Engineer: This site on the bifunctional adenosylcobalamin biosynthesis protein from Shewanella mixes greasy helical surface with polar side chains and exposed loop backbone. How can a 66-residue minibinder cover the grease without stranding polar groups?

The target is: MISLFIGGARSGKSGLAEAFITAQAQGEPIIYVATAEAAPSMQQRIALHQQRRPKEWAVIEEPYALVDVLLDNSDVNQWIIIDCLTLWLTNHLIAASDLKQQIARLIYGLQRTNANIVLVSTETGLGLIPDDEMSQQFVIASGELHQAVATCADNVIFCQANLANVLKGRDYFELTSNAAQAQLTLEALC

The starting binder is: HETVEEKLERVLEFVKWILLQEGIIEPEDLPSVRAEVIERLPGGRYRIRIYLKQGAENFVFPAKQR

Backbone model:
């Protein structure tokens, strides 16, 4: 199962994604993938947001080769949360990688892995966009990345004000609770 | 011909914007964000380090000079 969480700064996207993977995995193994190098506060973020012990989740630091993480951990019972695609794409842009090729490789990995994947990404195209070339390239590539991931994802959730707005797939409350149904979805959207 | 320092400045400004979008830094942190080359790599590439604020966490971005 592949789920994409998109939101702006302070949207609750990481917390909502963490609550989702915790509810879905139900004690199955979880790997937290940090896309920023040497960022200790990112490891602590799980414990603070979910009130969980930080050492319960395995952590992989992988700034570039997300496809390798997906293929090397391809167990049907494995859960993987990637936080975040924004920094991953930033790493590749700064490294002058072929962004279209890197996106295609990630999509290949998502389509081939047997693991259950949760992806967190920042929406950057709805606000003010700086007029420099690098920022403009990023916003275009980020939009293309989100479209490509959304095409192969089972769930796409837009996070705003710590609320889950389901753009594709099953209701967030249904996926985070065994009792959740369409009625709860309507209440959440209001 | 752009110098390494000019490229660092462009990268730093872009990274500041990304870090704000991610909520990793706040607007008041912007004056404290710095970049430096920490290693030169084969093929005209270089590794940069971004300092978020004095005594704070660091990011390390490998950057290609092209």
């Amino acid at each position: 199962m592949i789920s994409l969480f998109i939101g702006g700064a302070r949207s609750g996207k990481s917390g909502l994604a963490e609550a989702f993977i915790t509810a879905q995995a139900q004690g199955e193994p979880i790997i937290y993938v940090a896309t920023a190098e040497a960022a200790p506060s990112m490891q602590q973020r799980i414990a603070l947001h979910q009130q969980r012990r930080p050492k319960e989740w395995a952590v992989i630091e992988e700034p570039y080769a997300l496809v390798d993480v997906l293929l090397d951990n391809s167990d049907v019972n494995q859960w993987i949360i990637i936080d975040c695609l924004t920094l991953w794409l930033t790493n590749h842009l700064i490294a002058a990688s072929d962004l279209k090729q890197q996106i295609a490789r990630l999509i290949y990995g998502l389509q081939r892995t047997n693991a259950n994947i949760v992806l967190v990404s920042t929406e950057t195209g709805l606000g003010l966009i700086p007029d420099d070339e690098m920022s403009q390239q990023f916003v275009i590539a980020s939009g293309e990345l989100h479209q490509a991931v959304a095409t192969c994802a089972d769930n796409v959730i837009f996070c705003q004000a710590n609320l889950a707005n389901v753009l594709k797939g099953r209701d967030y409350f249904e996926l985070t609770s065994n009792a959740a149904q369409a009625q709860l979805t309507l209440e959440a959207l209001c | 011909h752009e110098t390494v320092e000019e490229k660092l400045e462009r990268v730093l400004e872009f990274v500041k914007w990304i870090l704000l979008q991610e909520g990793i830094i706040e607007p008041e942190d912007l004056p404290s964000v710095r970049a430096e080359v920490i290693e030169r790599l084969p093929g005209g590439r270089y590794r940069i380090r971004i300092y978020l604020k004095q005594g704070a966490e660091n990011f390390v971005f490998p950057a290609k000079q092209r």

Analyst: The binder lays its first helix against the target, with its third strand alongside. All structures and binding effects here are computed, not measured. Each candidate is compared with the parent sequence, the best design up to that point.

Engineer: What does I18→H do in the binder's first helix?

Analyst: It is predicted to be strongly deleterious. Isoleucine rests against target F138; histidine keeps that contact, reaches T86 and L87, and hydrogen-bonds to T90. Burying a polar ring may cost more than those additions repay.

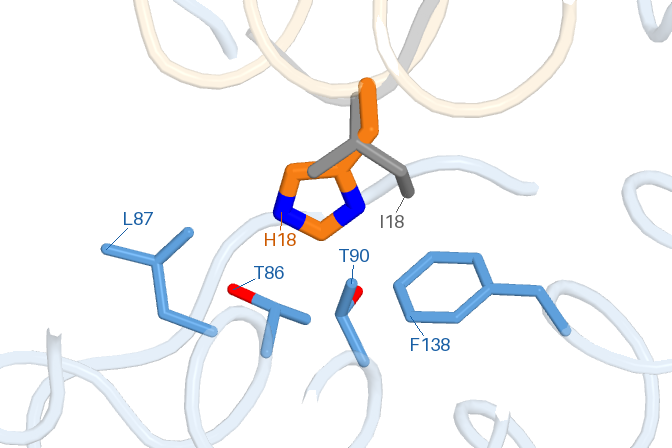
I18→H beside target T86, L87, T90 and F138, with the old side chain gray, the new one orange and target residues blue. Throughout, dashed lines are the polar contacts of just the one model drawn; some don't hold up in repeat predictions, and the text doesn't count them.

Engineer: And Q21→I, a turn further along?

Analyst: The prediction is neutral. Contact shifts from target T124 to T122, apparently an even trade, and the parent sequence stays.

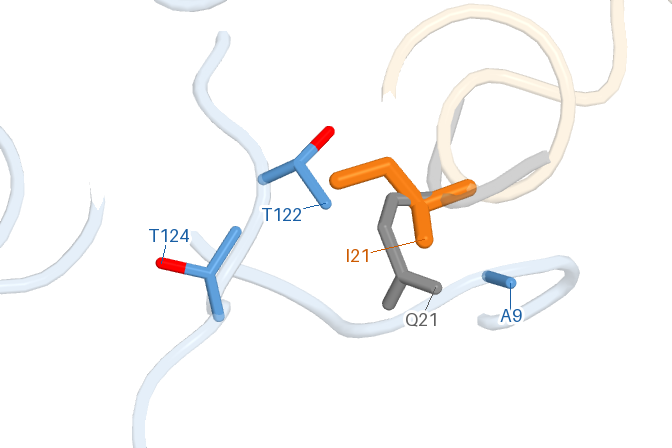
Q21→I with target A9, T122 and T124.

Engineer: What about W17→L in the same helix?

Analyst: That candidate ranks far lower. Tryptophan spans target T124, P130, S135, F138 and V139, whereas leucine leaves the binder without a reliable placement. It is probably too small for this broad patch.

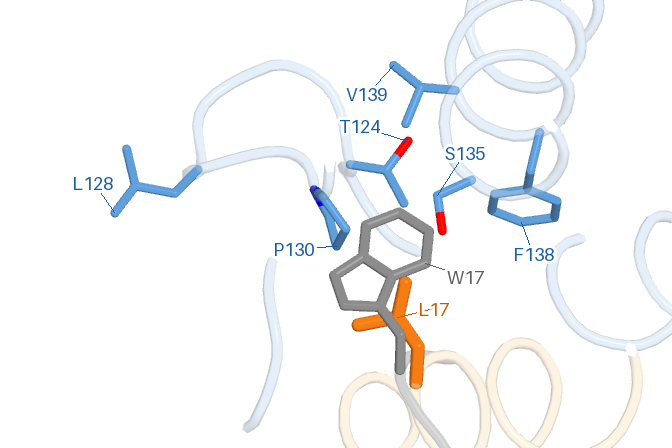
W17→L with target T124, L128, P130, S135, F138 and V139.

Engineer: How does F61→L fare in the third strand?

Analyst: It ranks about level, so it is not kept. The position loses its contact with target I94, while binder E22 and I24 pick up target H49 and I46, perhaps compensating.

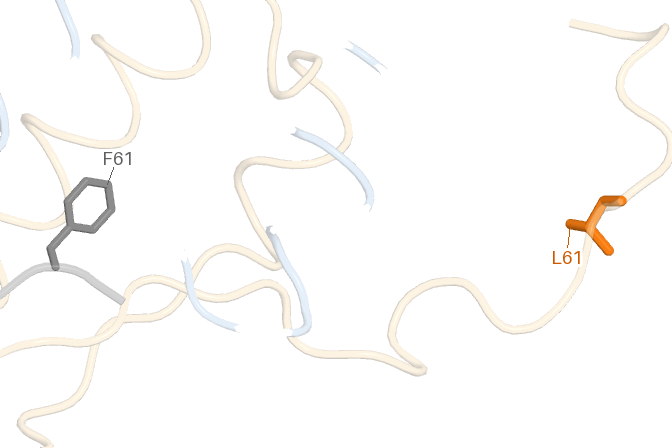
F61→L, with the old binder laid onto the new pose and no target residue close enough to draw.

Engineer: Suppose I18→N, E57→P and K64→S come together?

Analyst: They are expected to reduce affinity sharply. Originally I18 meets target F138, E57 hydrogen-bonds to S41, and K64 grazes A95. Afterward the binding pose is uncertain, and no single substitution can be blamed.

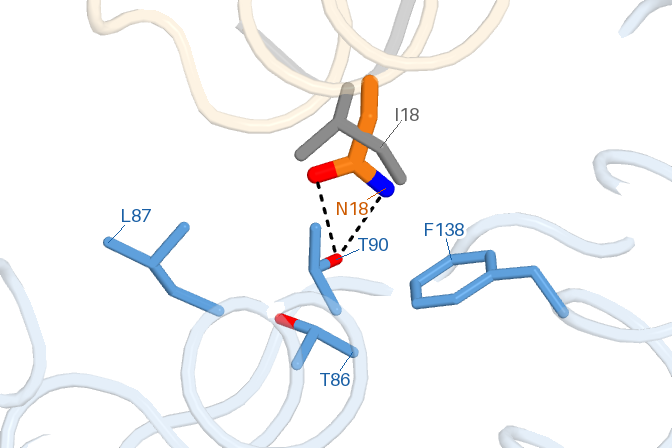
I18→N with target T86, L87, T90 and F138.

Engineer: What happens with V15→Q in the first helix?

Analyst: It is predicted to diminish binding. Valine only brushes target I94, and glutamine brushes I94 and T90. Such faint contacts do not explain the drop.

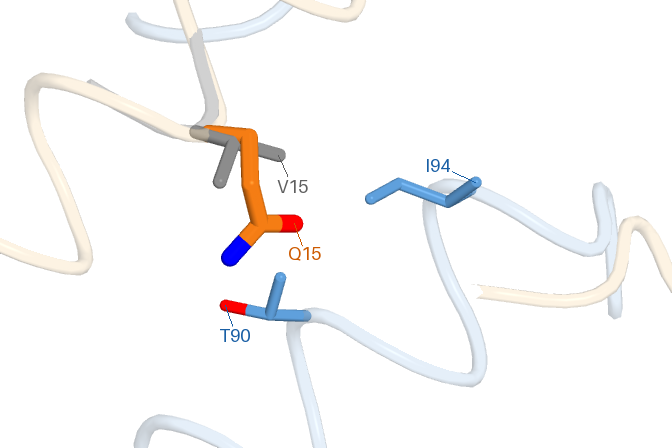
V15→Q with target T90 and I94.

Engineer: And S32→E in the second helix?

Analyst: This is predicted to be beneficial, and it enters the parent sequence. Neither residue touches the target consistently. Elsewhere, binder E57 gains a salt bridge to target R45 and contact with M42, and binder F61 meets T90. Any effect seems indirect, possibly because glutamate suits a helix better than serine.

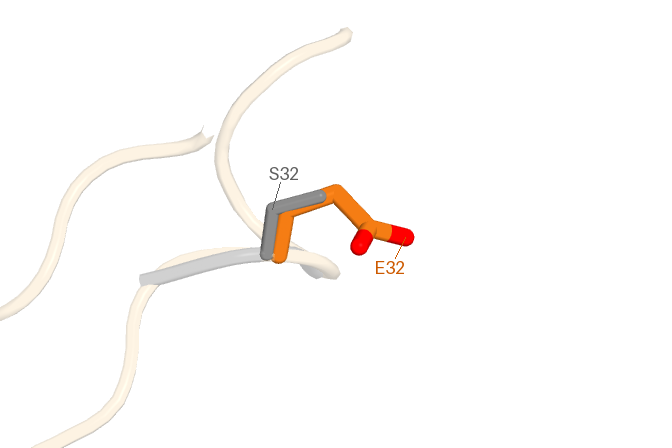
S32→E, with no target residue close enough to draw.

Engineer: What does P62→I do in the third strand?

Analyst: It is expected to enhance affinity and is carried forward. Both residues lean on target Y64 and share a backbone hydrogen bond with A95. Isoleucine adds a hydrogen bond from its backbone to Y64, although binder E57 loses target M42. Unlike proline, isoleucine has a backbone NH and favors strands, which may explain the gain.

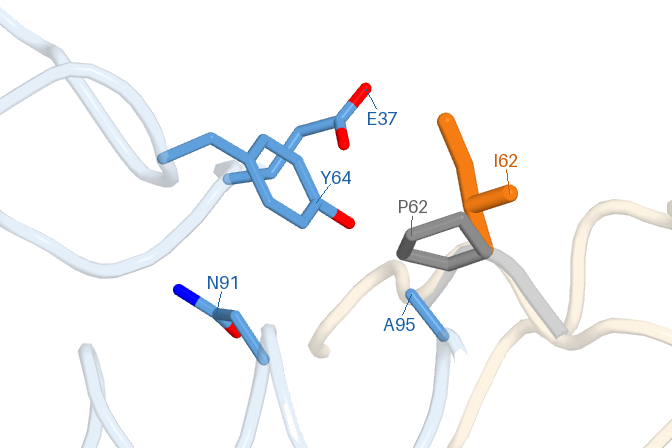
P62→I with target E37, Y64, N91 and A95.

Engineer: How about W17→F?

Analyst: Its predicted effect is neutral, and tryptophan stays. Phenylalanine holds target P130, S135 and V139 while releasing T124 and F138. Set beside the leucine result, this suggests that an aromatic face is what matters.

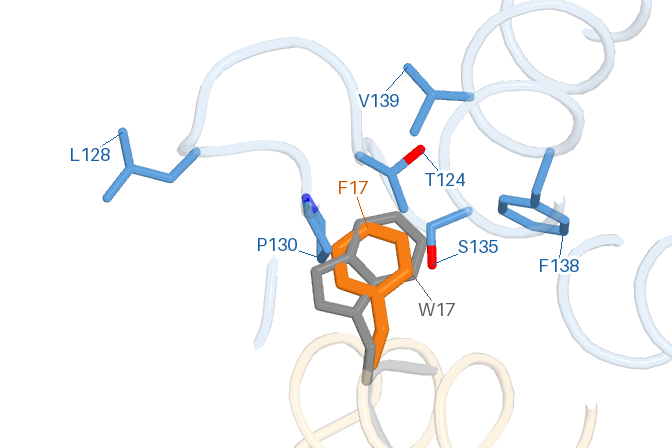
W17→F with target T124, L128, P130, S135, F138 and V139.

Engineer: And I18→E?

Analyst: The candidate ranks lower. Glutamate still meets target F138, but a charge there is probably costly to strip of water. Binder F14 also loses target I94, among other shifts, and a new salt bridge from binder R66 to target E133 does not rescue it.

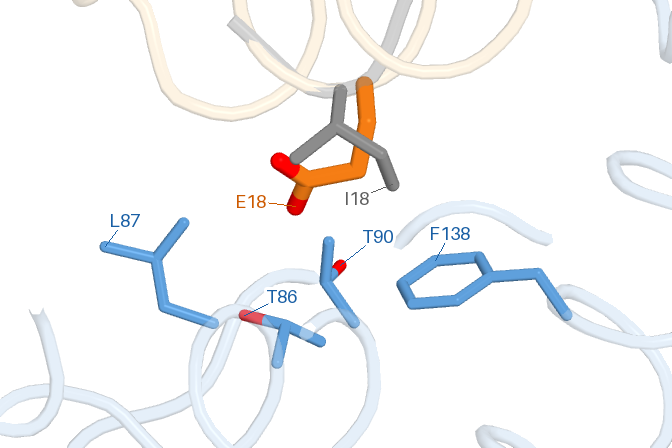
I18→E with target T86, L87, T90 and F138.

Engineer: What does glutamate do as Q21→E?

Analyst: It is predicted to be neutral and is not adopted. Contact with target T124 survives, while a backbone hydrogen bond to A9 goes, as do bonds from binder E57 and N58 to the backbone of target S41. Position 21 appears tolerant.

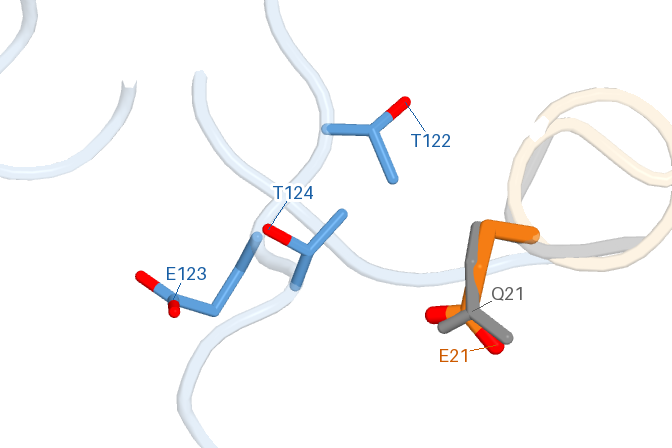
Q21→E with target T122, E123 and T124.

Engineer: What about K7→M, Q54→N and N58→S together?

Analyst: They are predicted to boost binding, and all join the parent sequence. Position 7 loses a glancing contact with target I94, and 54 has no lasting contact either way. Position 58 swaps a hydrogen bond to the backbone of target S41 for a backbone-to-backbone bond with A39. Binder K64 gains a similar bond with target I94, and binder R66 a salt bridge to E133, though binder V11 and E57 lose contacts. Better backbone pairing may help, but the credit cannot be divided.

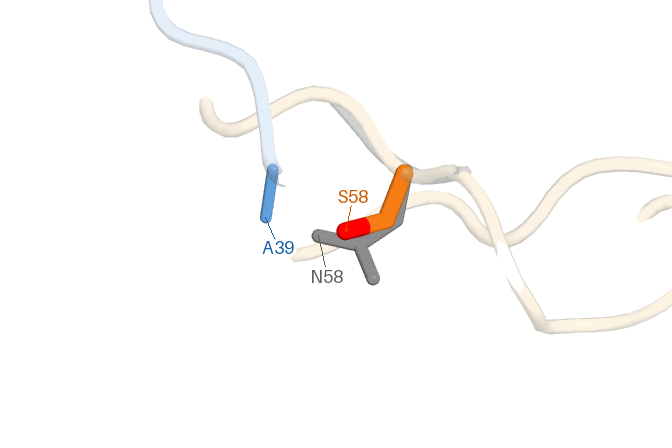
N58→S with target A39.

Engineer: And F14→L with Q21→M and F61→K?

Analyst: That combination ranks lower. Leucine keeps phenylalanine's target partners, L93, I94, M134, S135 and F138. Methionine moves from target T124 to A9 and T122, and lysine stays by I94 and hydrogen-bonds to N91. Meanwhile, binder W17 loses target F138, the bonds to target E37 from binder R47 and to A39 from binder S58 disappear, and binder E13 nears the like-charged target D132. The responsible substitution is unclear.

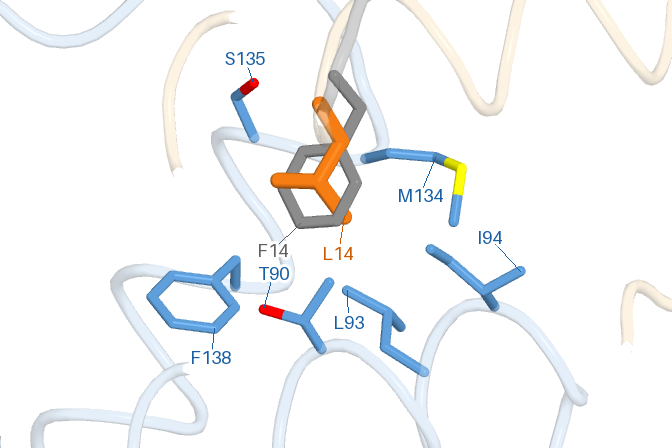
F14→L with target T90, L93, I94, M134, S135 and F138.

Engineer: What does F14→S do alone?

Analyst: Affinity is expected to fall. Serine keeps target M134 and hydrogen-bonds to S135, but abandons L93, I94 and F138. The likely cost is uncovered hydrophobic surface.

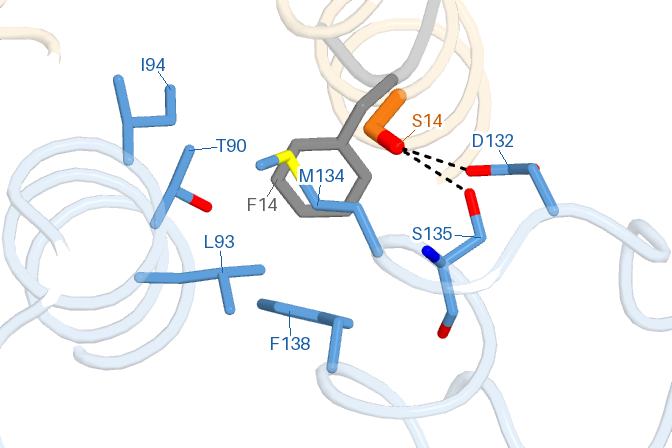
F14→S with target T90, L93, I94, D132, M134, S135 and F138.

Engineer: How do I18→F, Q21→T and I62→K fare?

Analyst: Together they are predicted to be deleterious. Phenylalanine extends beyond target F138 to T86, L87 and T90, threonine only skims T124 and its surroundings, and lysine preserves the links to Y64 and A95. Binder E22 stops packing against target T86, and binder S58 loses its bond to A39. Crowding at 18 is plausible, but is not isolated here.

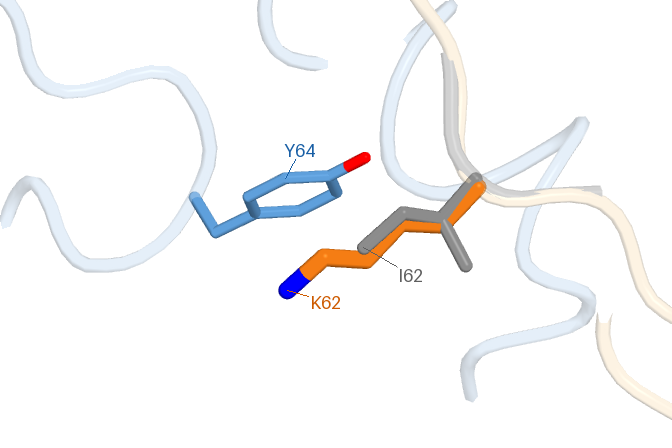
I62→K with target Y64.

Engineer: And E57→Q, in the binder's loop?

Analyst: Predicted binding is essentially unchanged, so glutamate stays. The salt bridge to target R45 gives way to faint contacts with A39, P40 and R45, and binder R47 loses its bridge to target E37. These charge pairs seem dispensable.

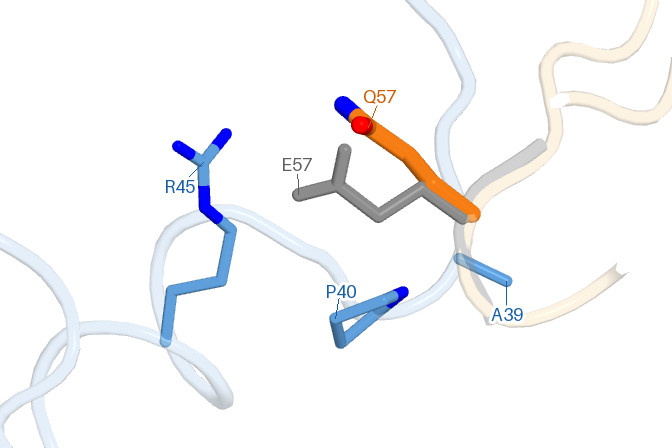
E57→Q with target A39, P40 and R45.

Engineer: What about F14→Y?

Analyst: It ranks alongside the parent sequence, which stands. Tyrosine retains the ring's contacts and adds a hydrogen bond to target T90. Binder E13 again approaches target D132, as it does with serine, so that approach alone is unlikely to explain serine's drop.

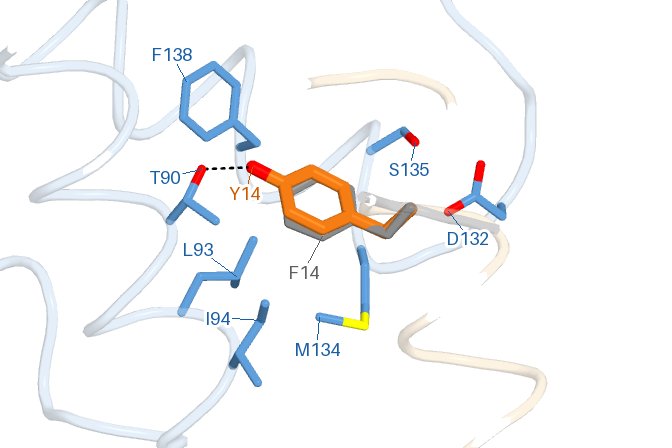
F14→Y with target T90, L93, I94, D132, M134, S135 and F138.

Engineer: Which design comes out best overall?

Analyst: The one carrying K7→M, S32→E, Q54→N, N58→S and P62→I. It ranks far higher than the start, with a confidently predicted interface.

Its sequence is: HETVEEMLERVLEFVKWILLQEGIIEPEDLPEVRAEVIERLPGGRYRIRIYLKNGAESFVFIAKQR

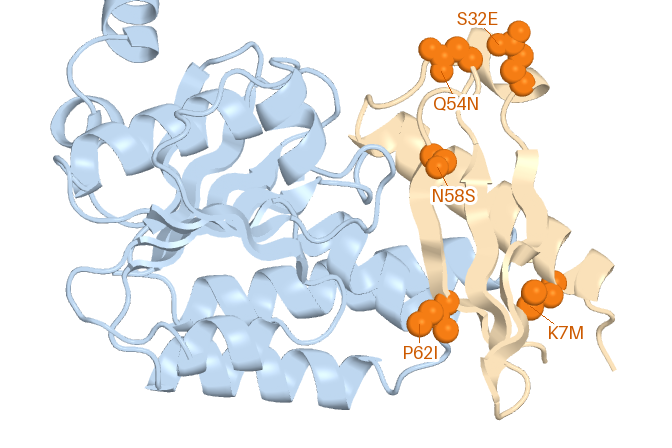
The whole final complex, with the target pale blue, the binder pale orange and side chains that differ from the start as orange spheres.

Engineer: So what does this target want from a binder?

Analyst: The predictions favor a hydrophobic helix face. Binder position 14 suits phenylalanine or tyrosine, covering target L93, I94, M134 and F138. Position 17 suits tryptophan or phenylalanine against target P130, S135 and V139. At 18, isoleucine against target F138 outranks every candidate that replaces it, and valine is preferred to glutamine at 15.

They also favor a third strand that pairs its backbone with target E37, A39, I94 and A95, with isoleucine rather than proline at binder position 62. Away from the interface, glutamate is preferred to serine at 32, while binder positions 21, 57 and 61 tolerate some change. The substitutions to avoid are those that shrink the aromatic anchors to serine at 14 or leucine at 17, or put polar or charged groups at 18, even when a new hydrogen bond comes with them.